# A minibinder against a Phenylobacterium response regulator

## The starting design

The starting design was a helical minibinder of 89 residues, modelled against a response regulator from Phenylobacterium (the target sequence may be a single domain). All structures and effects on binding described here came from computation, not from experiment.

Target sequence: MARILLVEDEADIRELIEDAFAERGLELRSAASDRAAYEILEAEAGGYELLITDINLGEGTTGFDVARRARQLNGSLRVIYITGHAAHMGRFGVDGGEMFPKPFRPAELAERAVQVLDIGARDLPPQDAPPN

Starting design: MEFSREERELLRKIGRKFGNSEFVREYLGGFTKEELDKIVRNRGRRLSENFEKGDEESIEELRKDYDLSDEETEILRKVIKKYNEMKKQ

Predicted complex (target, then binder):
């Protein structure tokens, strides 16, 4: 049962994020485009607690547009925006969405998702595992 | 069945770009070894899946994964056709 929707059009990045979330036991639904995201949201928006979206989705609409629609369908949805623009650093969006800057480690994004959802330590690896 | 010179050149380009793209490097600020290993593995899986399916959506995904020109994409269509013909044997 997925509580998190990821919208990311770059296949390599999307799949690295999927792997990082899976390593933490987080079930993630992903969309490769704004159109795919809208289809999922129109059908299931109420089932998600967190939307993670790149602001720049290539052709079409932006992650801001996806989040706007998502909140219309689910008013309690929390949002993380993945952003590469310095002008977006240090501010939450007018909608309260959190800005998560590029570059980033996929594991850091997964950790932030755990914190936002208050999933707790049961999804974390043992502390004595070496980091490298 | 054998690949032509231009088809072999395309396959060599795919091999050279297999583990790294400029967009992904900029997006992540570099790679860990584990991340690179996963990218390589995931690209291999996508390459196999997209060759099997061979439709225009699959070809577009390969074009993006490997930053192929229009000319290179036409050569890719020929490669995919040959690949699928060899599998029918």
């Amino acid at each position: 049962m997925a509580r998190i929707l990821l919208v990311e059009d770059e296949a390599d990045i999307r799949e690295l994020i999927e792997d990082a979330f899976a390593e933490r036991g987080l079930e993630l639904r992903s969309a490769a485009s704004d159109r795919a995201a809208y289809e999922i949201l129109e059908a299931e928006a109420g089932g998600y607690e967190l939307l993670i979206t790149d602001i720049n989705l290539g052709e079409g609409t932006t992650g801001f547009d996806v989040a706007r629609r998502a909140r219309q369908l689910n008013g309690s949805l929390r949002v993380i925006y993945i952003t590469g623009h310095a002008a977006h650093m240090g501010r939450f969006g007018v909608d309260g969405g959190e800005m998560f800057p590029k570059p980033f480690r996929p594991a850091e994004l997964a950790e932030r998702a755990v914190q936002v959802l208050d999933i707790g330590a049961r999804d974390l690896p043992p502390q004595d595992a070496p980091p490298n | 069945m054998e690949f032509s010179r231009e088809e072999r050149e395309l396959l060599r380009k795919i091999g050279r770009k297999f583990g790294n793209s400029e967009f992904v490097r900029e997006y992540l600020g570099g790679f860990t070894k584990e991340e690179l290993d996963k990218i390589v593995r995931n690209r291999g899986r996508r390459l196999s899946e997209n060759f099997e399916k061979g439709d225009e959506e699959s070809i577009e995904e390969l074009r993006k994964d490997y930053d192929l020109s229009d000319e290179e994409t036409e050569i890719l269509r020929k490669v995919i056709k040959k690949y699928n013909e060899m599998k029918k044997q």

On binder helix 2, Val24, Tyr27 and Leu28 gathered around target Ile13, and Tyr27 hydrogen-bonded to target Glu8 and Asp54. Binder helix 3 lay along an acidic target helix, with Arg43, Arg45 and Arg46 forming salt bridges to target Asp12 or Glu15. From the same binder helix, Ile39 rested against target Asp12 and Leu16, and Glu35 paired with target Arg105.

## Helices 2 and 3 and their surroundings

Phe23His, in binder helix 2, was favored by the calculation. The phenylalanine had no consistent partner, while the histidine grazed target Glu10. A smaller ring that can donate hydrogen bonds probably suited this acidic loop better. The variant became the current lead.

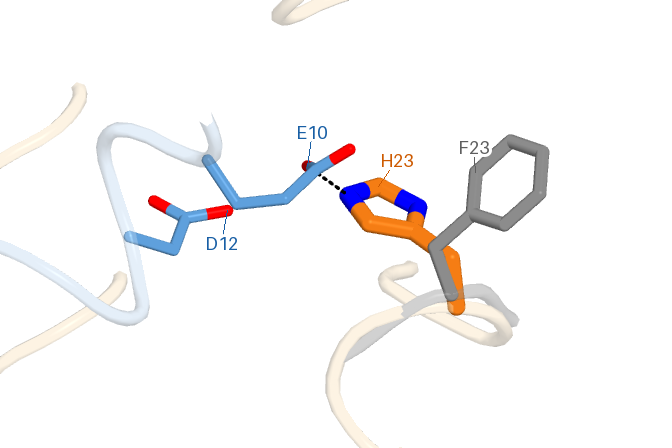
Phe23His near target Glu10 and Asp12, with the old side chain in gray, the new one in orange and target residues in blue. Dashes in these pictures mark polar contacts in a single prediction; the text follows the consensus of the predictions, so the two can differ.

Glu35Asp, in helix 3, reduced predicted binding and was dropped. Aspartate, shorter by one methylene, lay against target Leu16 but lacked the salt bridge to target Arg105. Binder Leu28 also lost its backbone hydrogen bond to that arginine and its contact with target Ile13. Binder Phe31 settled onto target Ile13, Leu16 and Pro106, apparently without making up the difference.

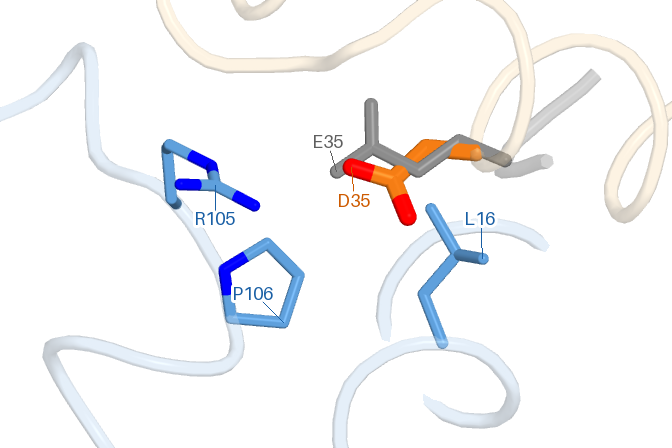
Glu35Asp with target Leu16, Arg105 and Pro106.

The Asn42Arg variant, also in helix 3, was expected to be a stronger binder. Arginine kept the asparagine's contact with target Glu15 and added a salt bridge to target Asp19. Binder Lys38 traded target Glu23 and Leu16 for its own salt bridge to Asp19, and binder Arg45 lost its pairing with target Glu15. On balance, another positive charge seemed to suit this acidic helix. The current lead now carried His23 and Arg42.

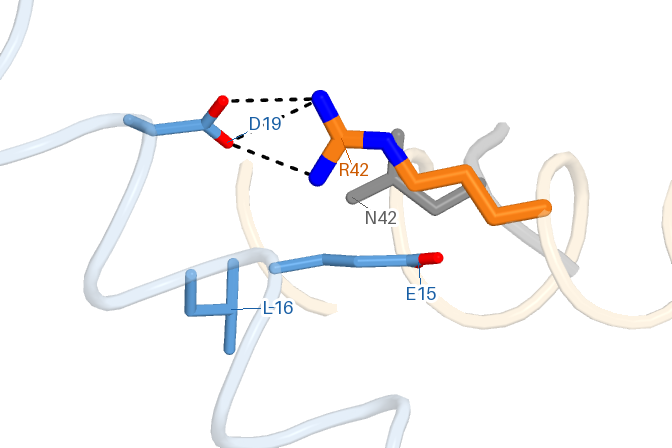
Asn42Arg with target Glu15, Leu16 and Asp19.

His23Val was predicted to be harmful, so His23 stayed. In this comparison both residues sat against target Glu10, which suggested that the polarity of histidine mattered beyond simple contact.

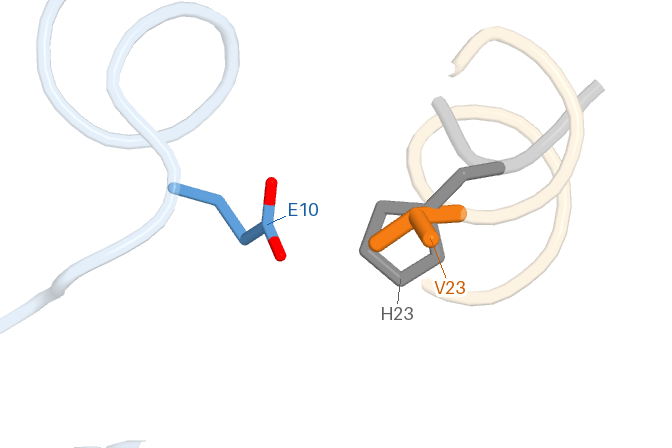
His23Val beside target Glu10.

Arg16Phe, in binder helix 1, made the design less likely to bind, by the model, and was not kept. Neither residue had a lasting contact with the target. Binder Arg43 stopped packing against target Asp12, so the effect may have been indirect.

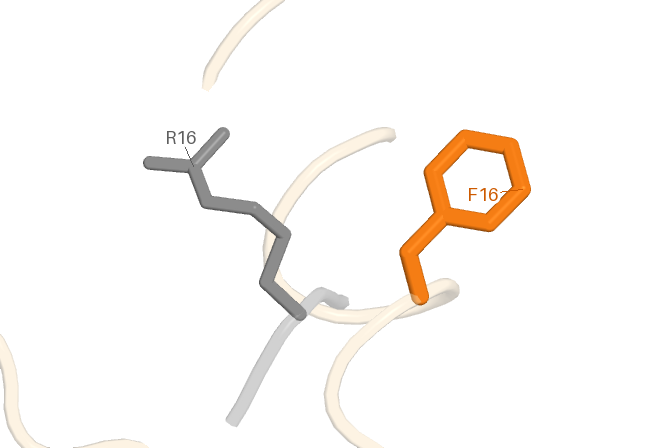
Arg16Phe, with no target residue close enough to be drawn.

## The charged face of helix 3

Glu35Asp, now made with Arg42 present, was strongly disfavored by the calculation. Contact with target Leu16 survived, and binder Lys38 gained one there too, but target Arg105 again lost both the salt bridge and the backbone hydrogen bond with binder Leu28. The repeated pattern suggested that the negative charge needed the reach of glutamate.

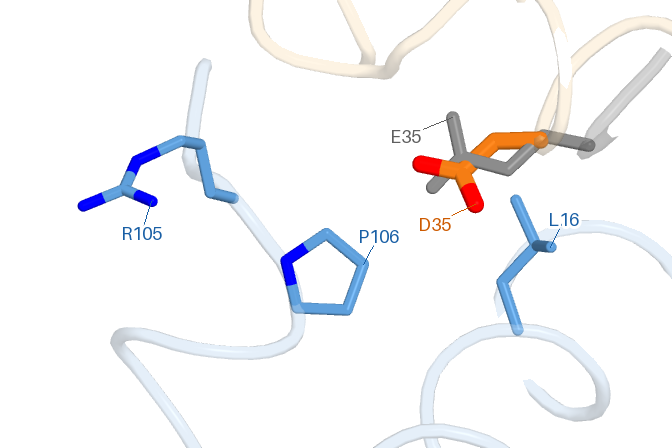
Glu35Asp shown with target Leu16, Arg105 and Pro106.

Arg46Phe greatly reduced predicted binding. The arginine had rested on target Ala11 and bridged to both Asp12 and Glu15 of the target. With phenylalanine, the binder could not be placed reliably, so there were no new contacts to interpret. Removing the partner of these carboxylates was the likely cause.

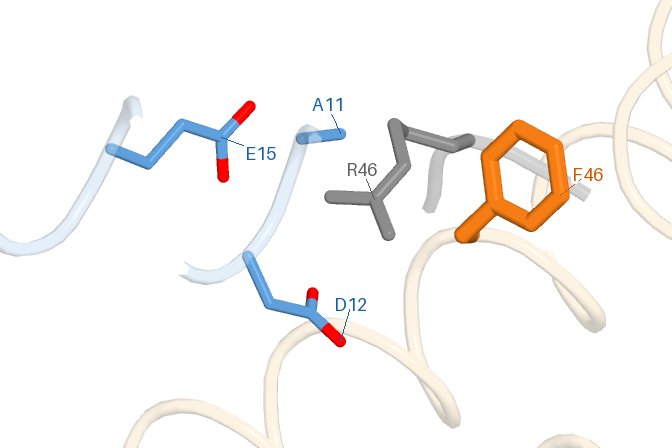
Arg46Phe with target Ala11, Asp12 and Glu15.

The Arg46Leu variant was expected to be a much weaker binder, and its position on the target was also uncertain. Neither an aromatic nor an aliphatic side chain could stand in for arginine, which pointed to a need for charge. The current lead kept Glu35 and Arg46.

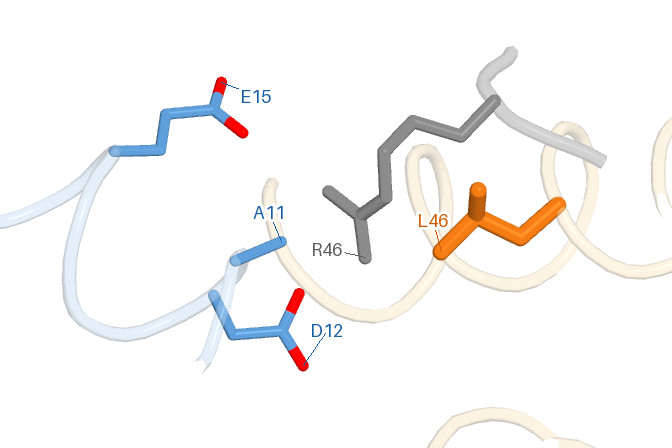
Arg46Leu with target Ala11, Asp12 and Glu15.

## The helix 2 patch and the helix 4 flank

Tyr27Met, in helix 2, was predicted to be very harmful. Methionine still lay among target Ile13, Ile82, Lys102 and Phe104, and its backbone gained a hydrogen bond to that of Phe104. However, the hydrogen bonds to target Glu8 and Asp54 disappeared, as did the packing of binder Arg43 against target Asp12. The site appeared to need the tyrosine hydroxyl as well as bulk, and Tyr27 was retained.

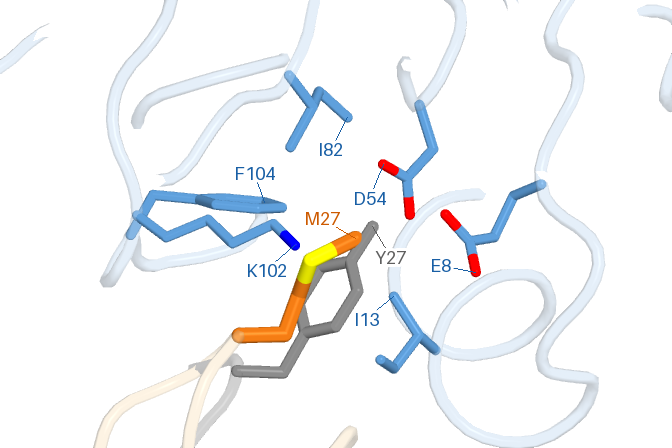
Tyr27Met among target Glu8, Ile13, Asp54, Ile82, Lys102 and Phe104.

The calculation disfavored Glu61Asp, in helix 4, and it was set aside. Glutamate had only brushed target Arg14, and aspartate had no regular partner. Shortening the side chain may have weakened a charge attraction, though so faint a contact was thin evidence.

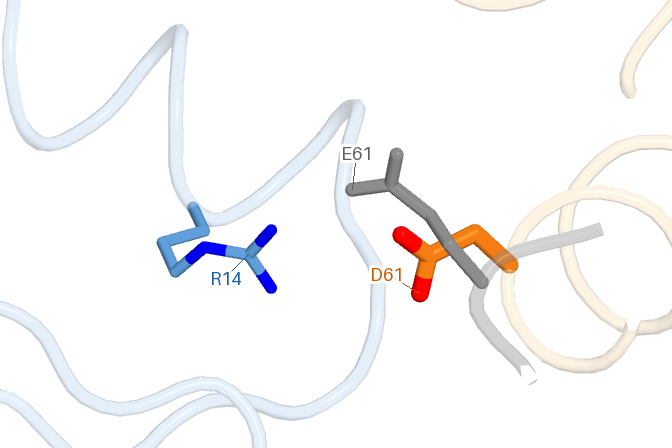
Glu61Asp near target Arg14.

With Leu28Ile, in helix 2, the design was far less likely to bind, by the model. Isoleucine preserved the backbone hydrogen bond to target Arg105 and the contact with target Pro106, but lost leucine's packing against target Ile13 and Phe104. Branching closer to the backbone probably gave it a poor shape for this hydrophobic patch.

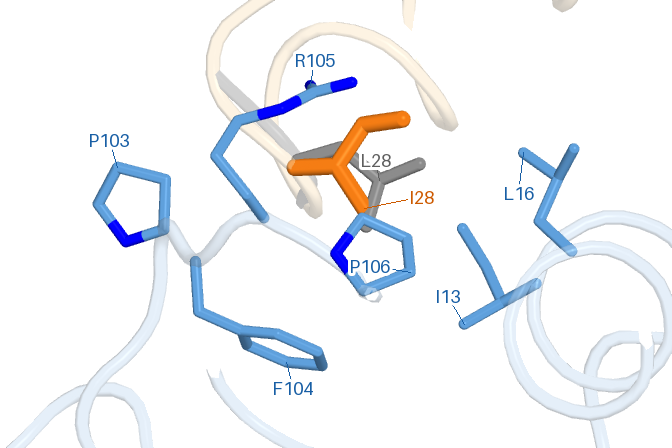
Leu28Ile with target Ile13, Leu16, Pro103, Phe104, Arg105 and Pro106.

Predicted binding fell with Lys64Met, in helix 4, and the current lead was unchanged. Lysine had hydrogen-bonded to the backbone of target Ala32, whereas methionine lay against target Asp9 and Glu10. A nonpolar chain beside acidic residues was presumably a poor exchange for that bond.

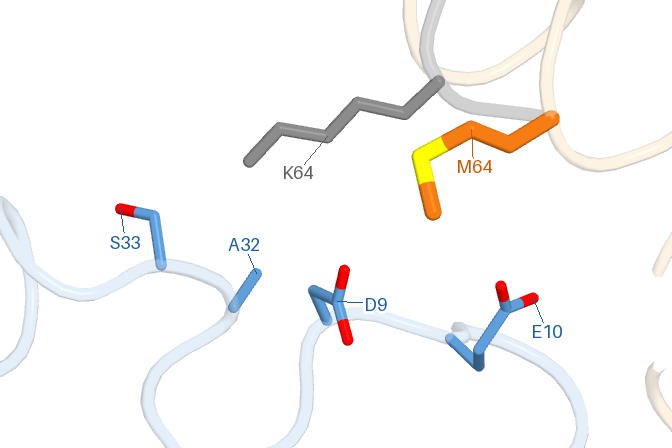
Lys64Met with target Asp9, Glu10, Ala32 and Ser33.

Leu28Tyr was heavily disfavored by the calculation, so Leu28 remained. Tyrosine held none of leucine's contacts with target Ile13, Phe104, Arg105 and Pro106, and binder Gly30 lost its backbone hydrogen bond to target Arg105. The ring was probably too large. Together with the isoleucine variant, this implied a site selective for both size and shape.

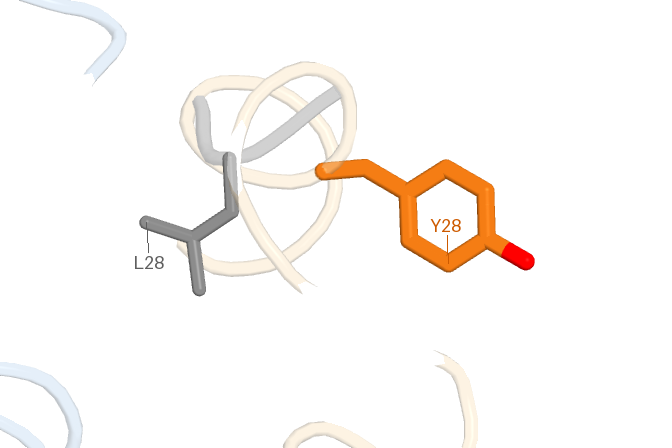
Leu28Tyr with the old binder laid onto the new pose and no target residue close enough to be drawn.

The Val24Thr variant, in helix 2, was expected to be a weaker binder and was discarded. Valine had packed against target Asp12 and Ile13, which threonine only skimmed. The two side chains are similar in shape, so replacing a methyl with a hydroxyl likely cost hydrophobic contact.

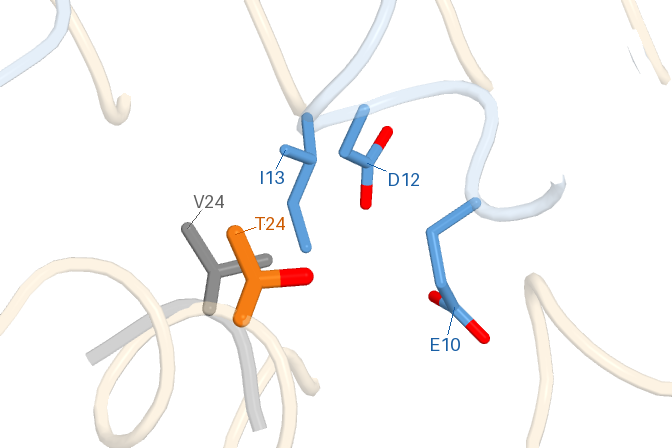
Val24Thr with target Glu10, Asp12 and Ile13.

Glu22Leu, in the same helix, was predicted to be harmful and was not carried forward. Neither side chain engaged the target consistently, and the contacts did not explain the result.

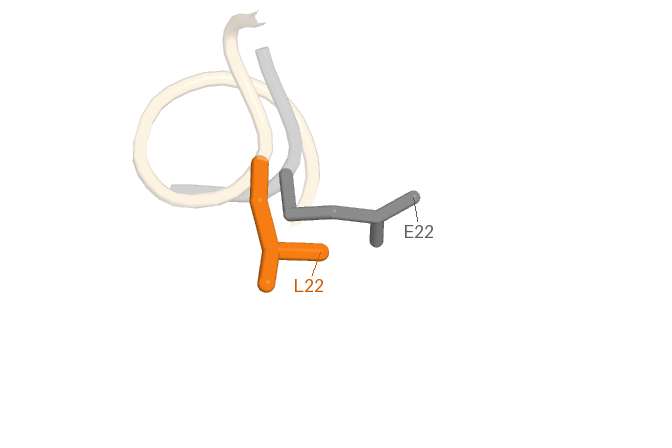
Glu22Leu, with no target residue near enough to be shown.

## Around target Leu16 and Arg105

Glu35Ile, in helix 3, sharply reduced predicted binding and was rejected. Glutamate had touched target Leu16 while pairing with target Arg105, and with isoleucine no dependable arrangement of the complex emerged. Isoleucine cannot form that salt bridge, so the result agreed with the inference from aspartate that the pairing mattered.

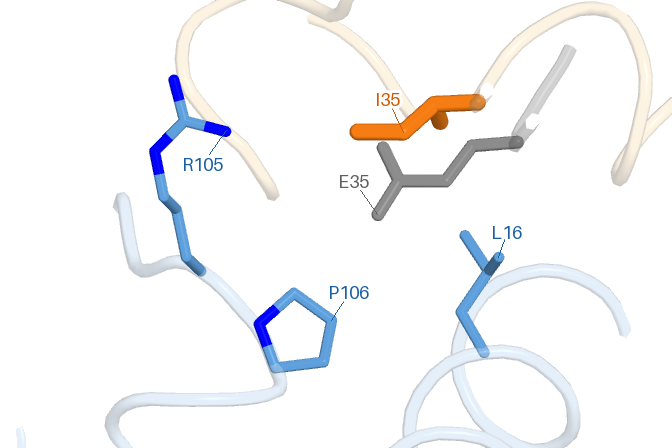
Glu35Ile with target Leu16, Arg105 and Pro106.

Phe31Leu, in the loop between binder helices 2 and 3, improved predicted binding and joined the current lead. Phenylalanine had made glancing contact with target Arg105, and leucine lightly touched both that residue and target Leu16. Elsewhere, binder Arg63 in helix 4 gained a salt bridge to target Glu59. The smaller side chain may have let the binder settle differently, but its own contacts explained little.

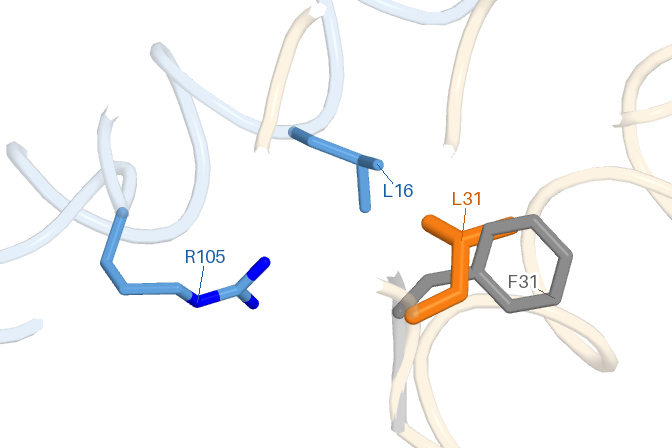
Phe31Leu with target Leu16 and Arg105.

## The final interface

The best design combined Phe23His, Asn42Arg and Phe31Leu, and was expected to be a much stronger binder than the starting design.

Final design: MEFSREERELLRKIGRKFGNSEHVREYLGGLTKEELDKIVRRRGRRLSENFEKGDEESIEELRKDYDLSDEETEILRKVIKKYNEMKKQ

Its interface was predicted with confidence. Binder His23 hydrogen-bonded to target Glu10, and binder Arg42 formed salt bridges to both Glu15 and Asp19 of the target.

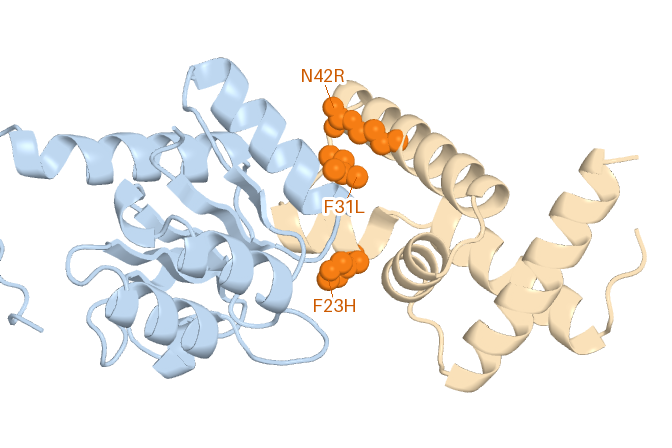
The whole final complex, with the target in pale blue, the binder in pale orange and side chains that differ from the start as orange spheres.

## What the target wanted from a binder

The predictions favored a closely fitted hydrophobic patch around target Ile13, flanked by complementary charges. Binder positions 27, 28, 35 and 46 appeared to carry the interface. They called for tyrosine at 27 to reach target Glu8 and Asp54, leucine at 28 to fit target Ile13, Phe104 and Pro106, glutamate at 35 to pair with target Arg105, and arginine at 46 to bridge target Asp12 and Glu15.

Around these, the calculation preferred a binder with histidine at 23 and arginine at 42 facing acidic target residues, valine at 24, leucine at 31, and lysine at 64 for its hydrogen bond to the target backbone. It disfavored shortening Glu35 or Glu61, replacing salt-bridging or hydrogen-bonding side chains with nonpolar ones, adding polarity at 24, and altering branching or bulk at 28. Even at binder positions 16 and 22, away from the contacts, exchanging a charged residue for a hydrophobic one reduced predicted binding.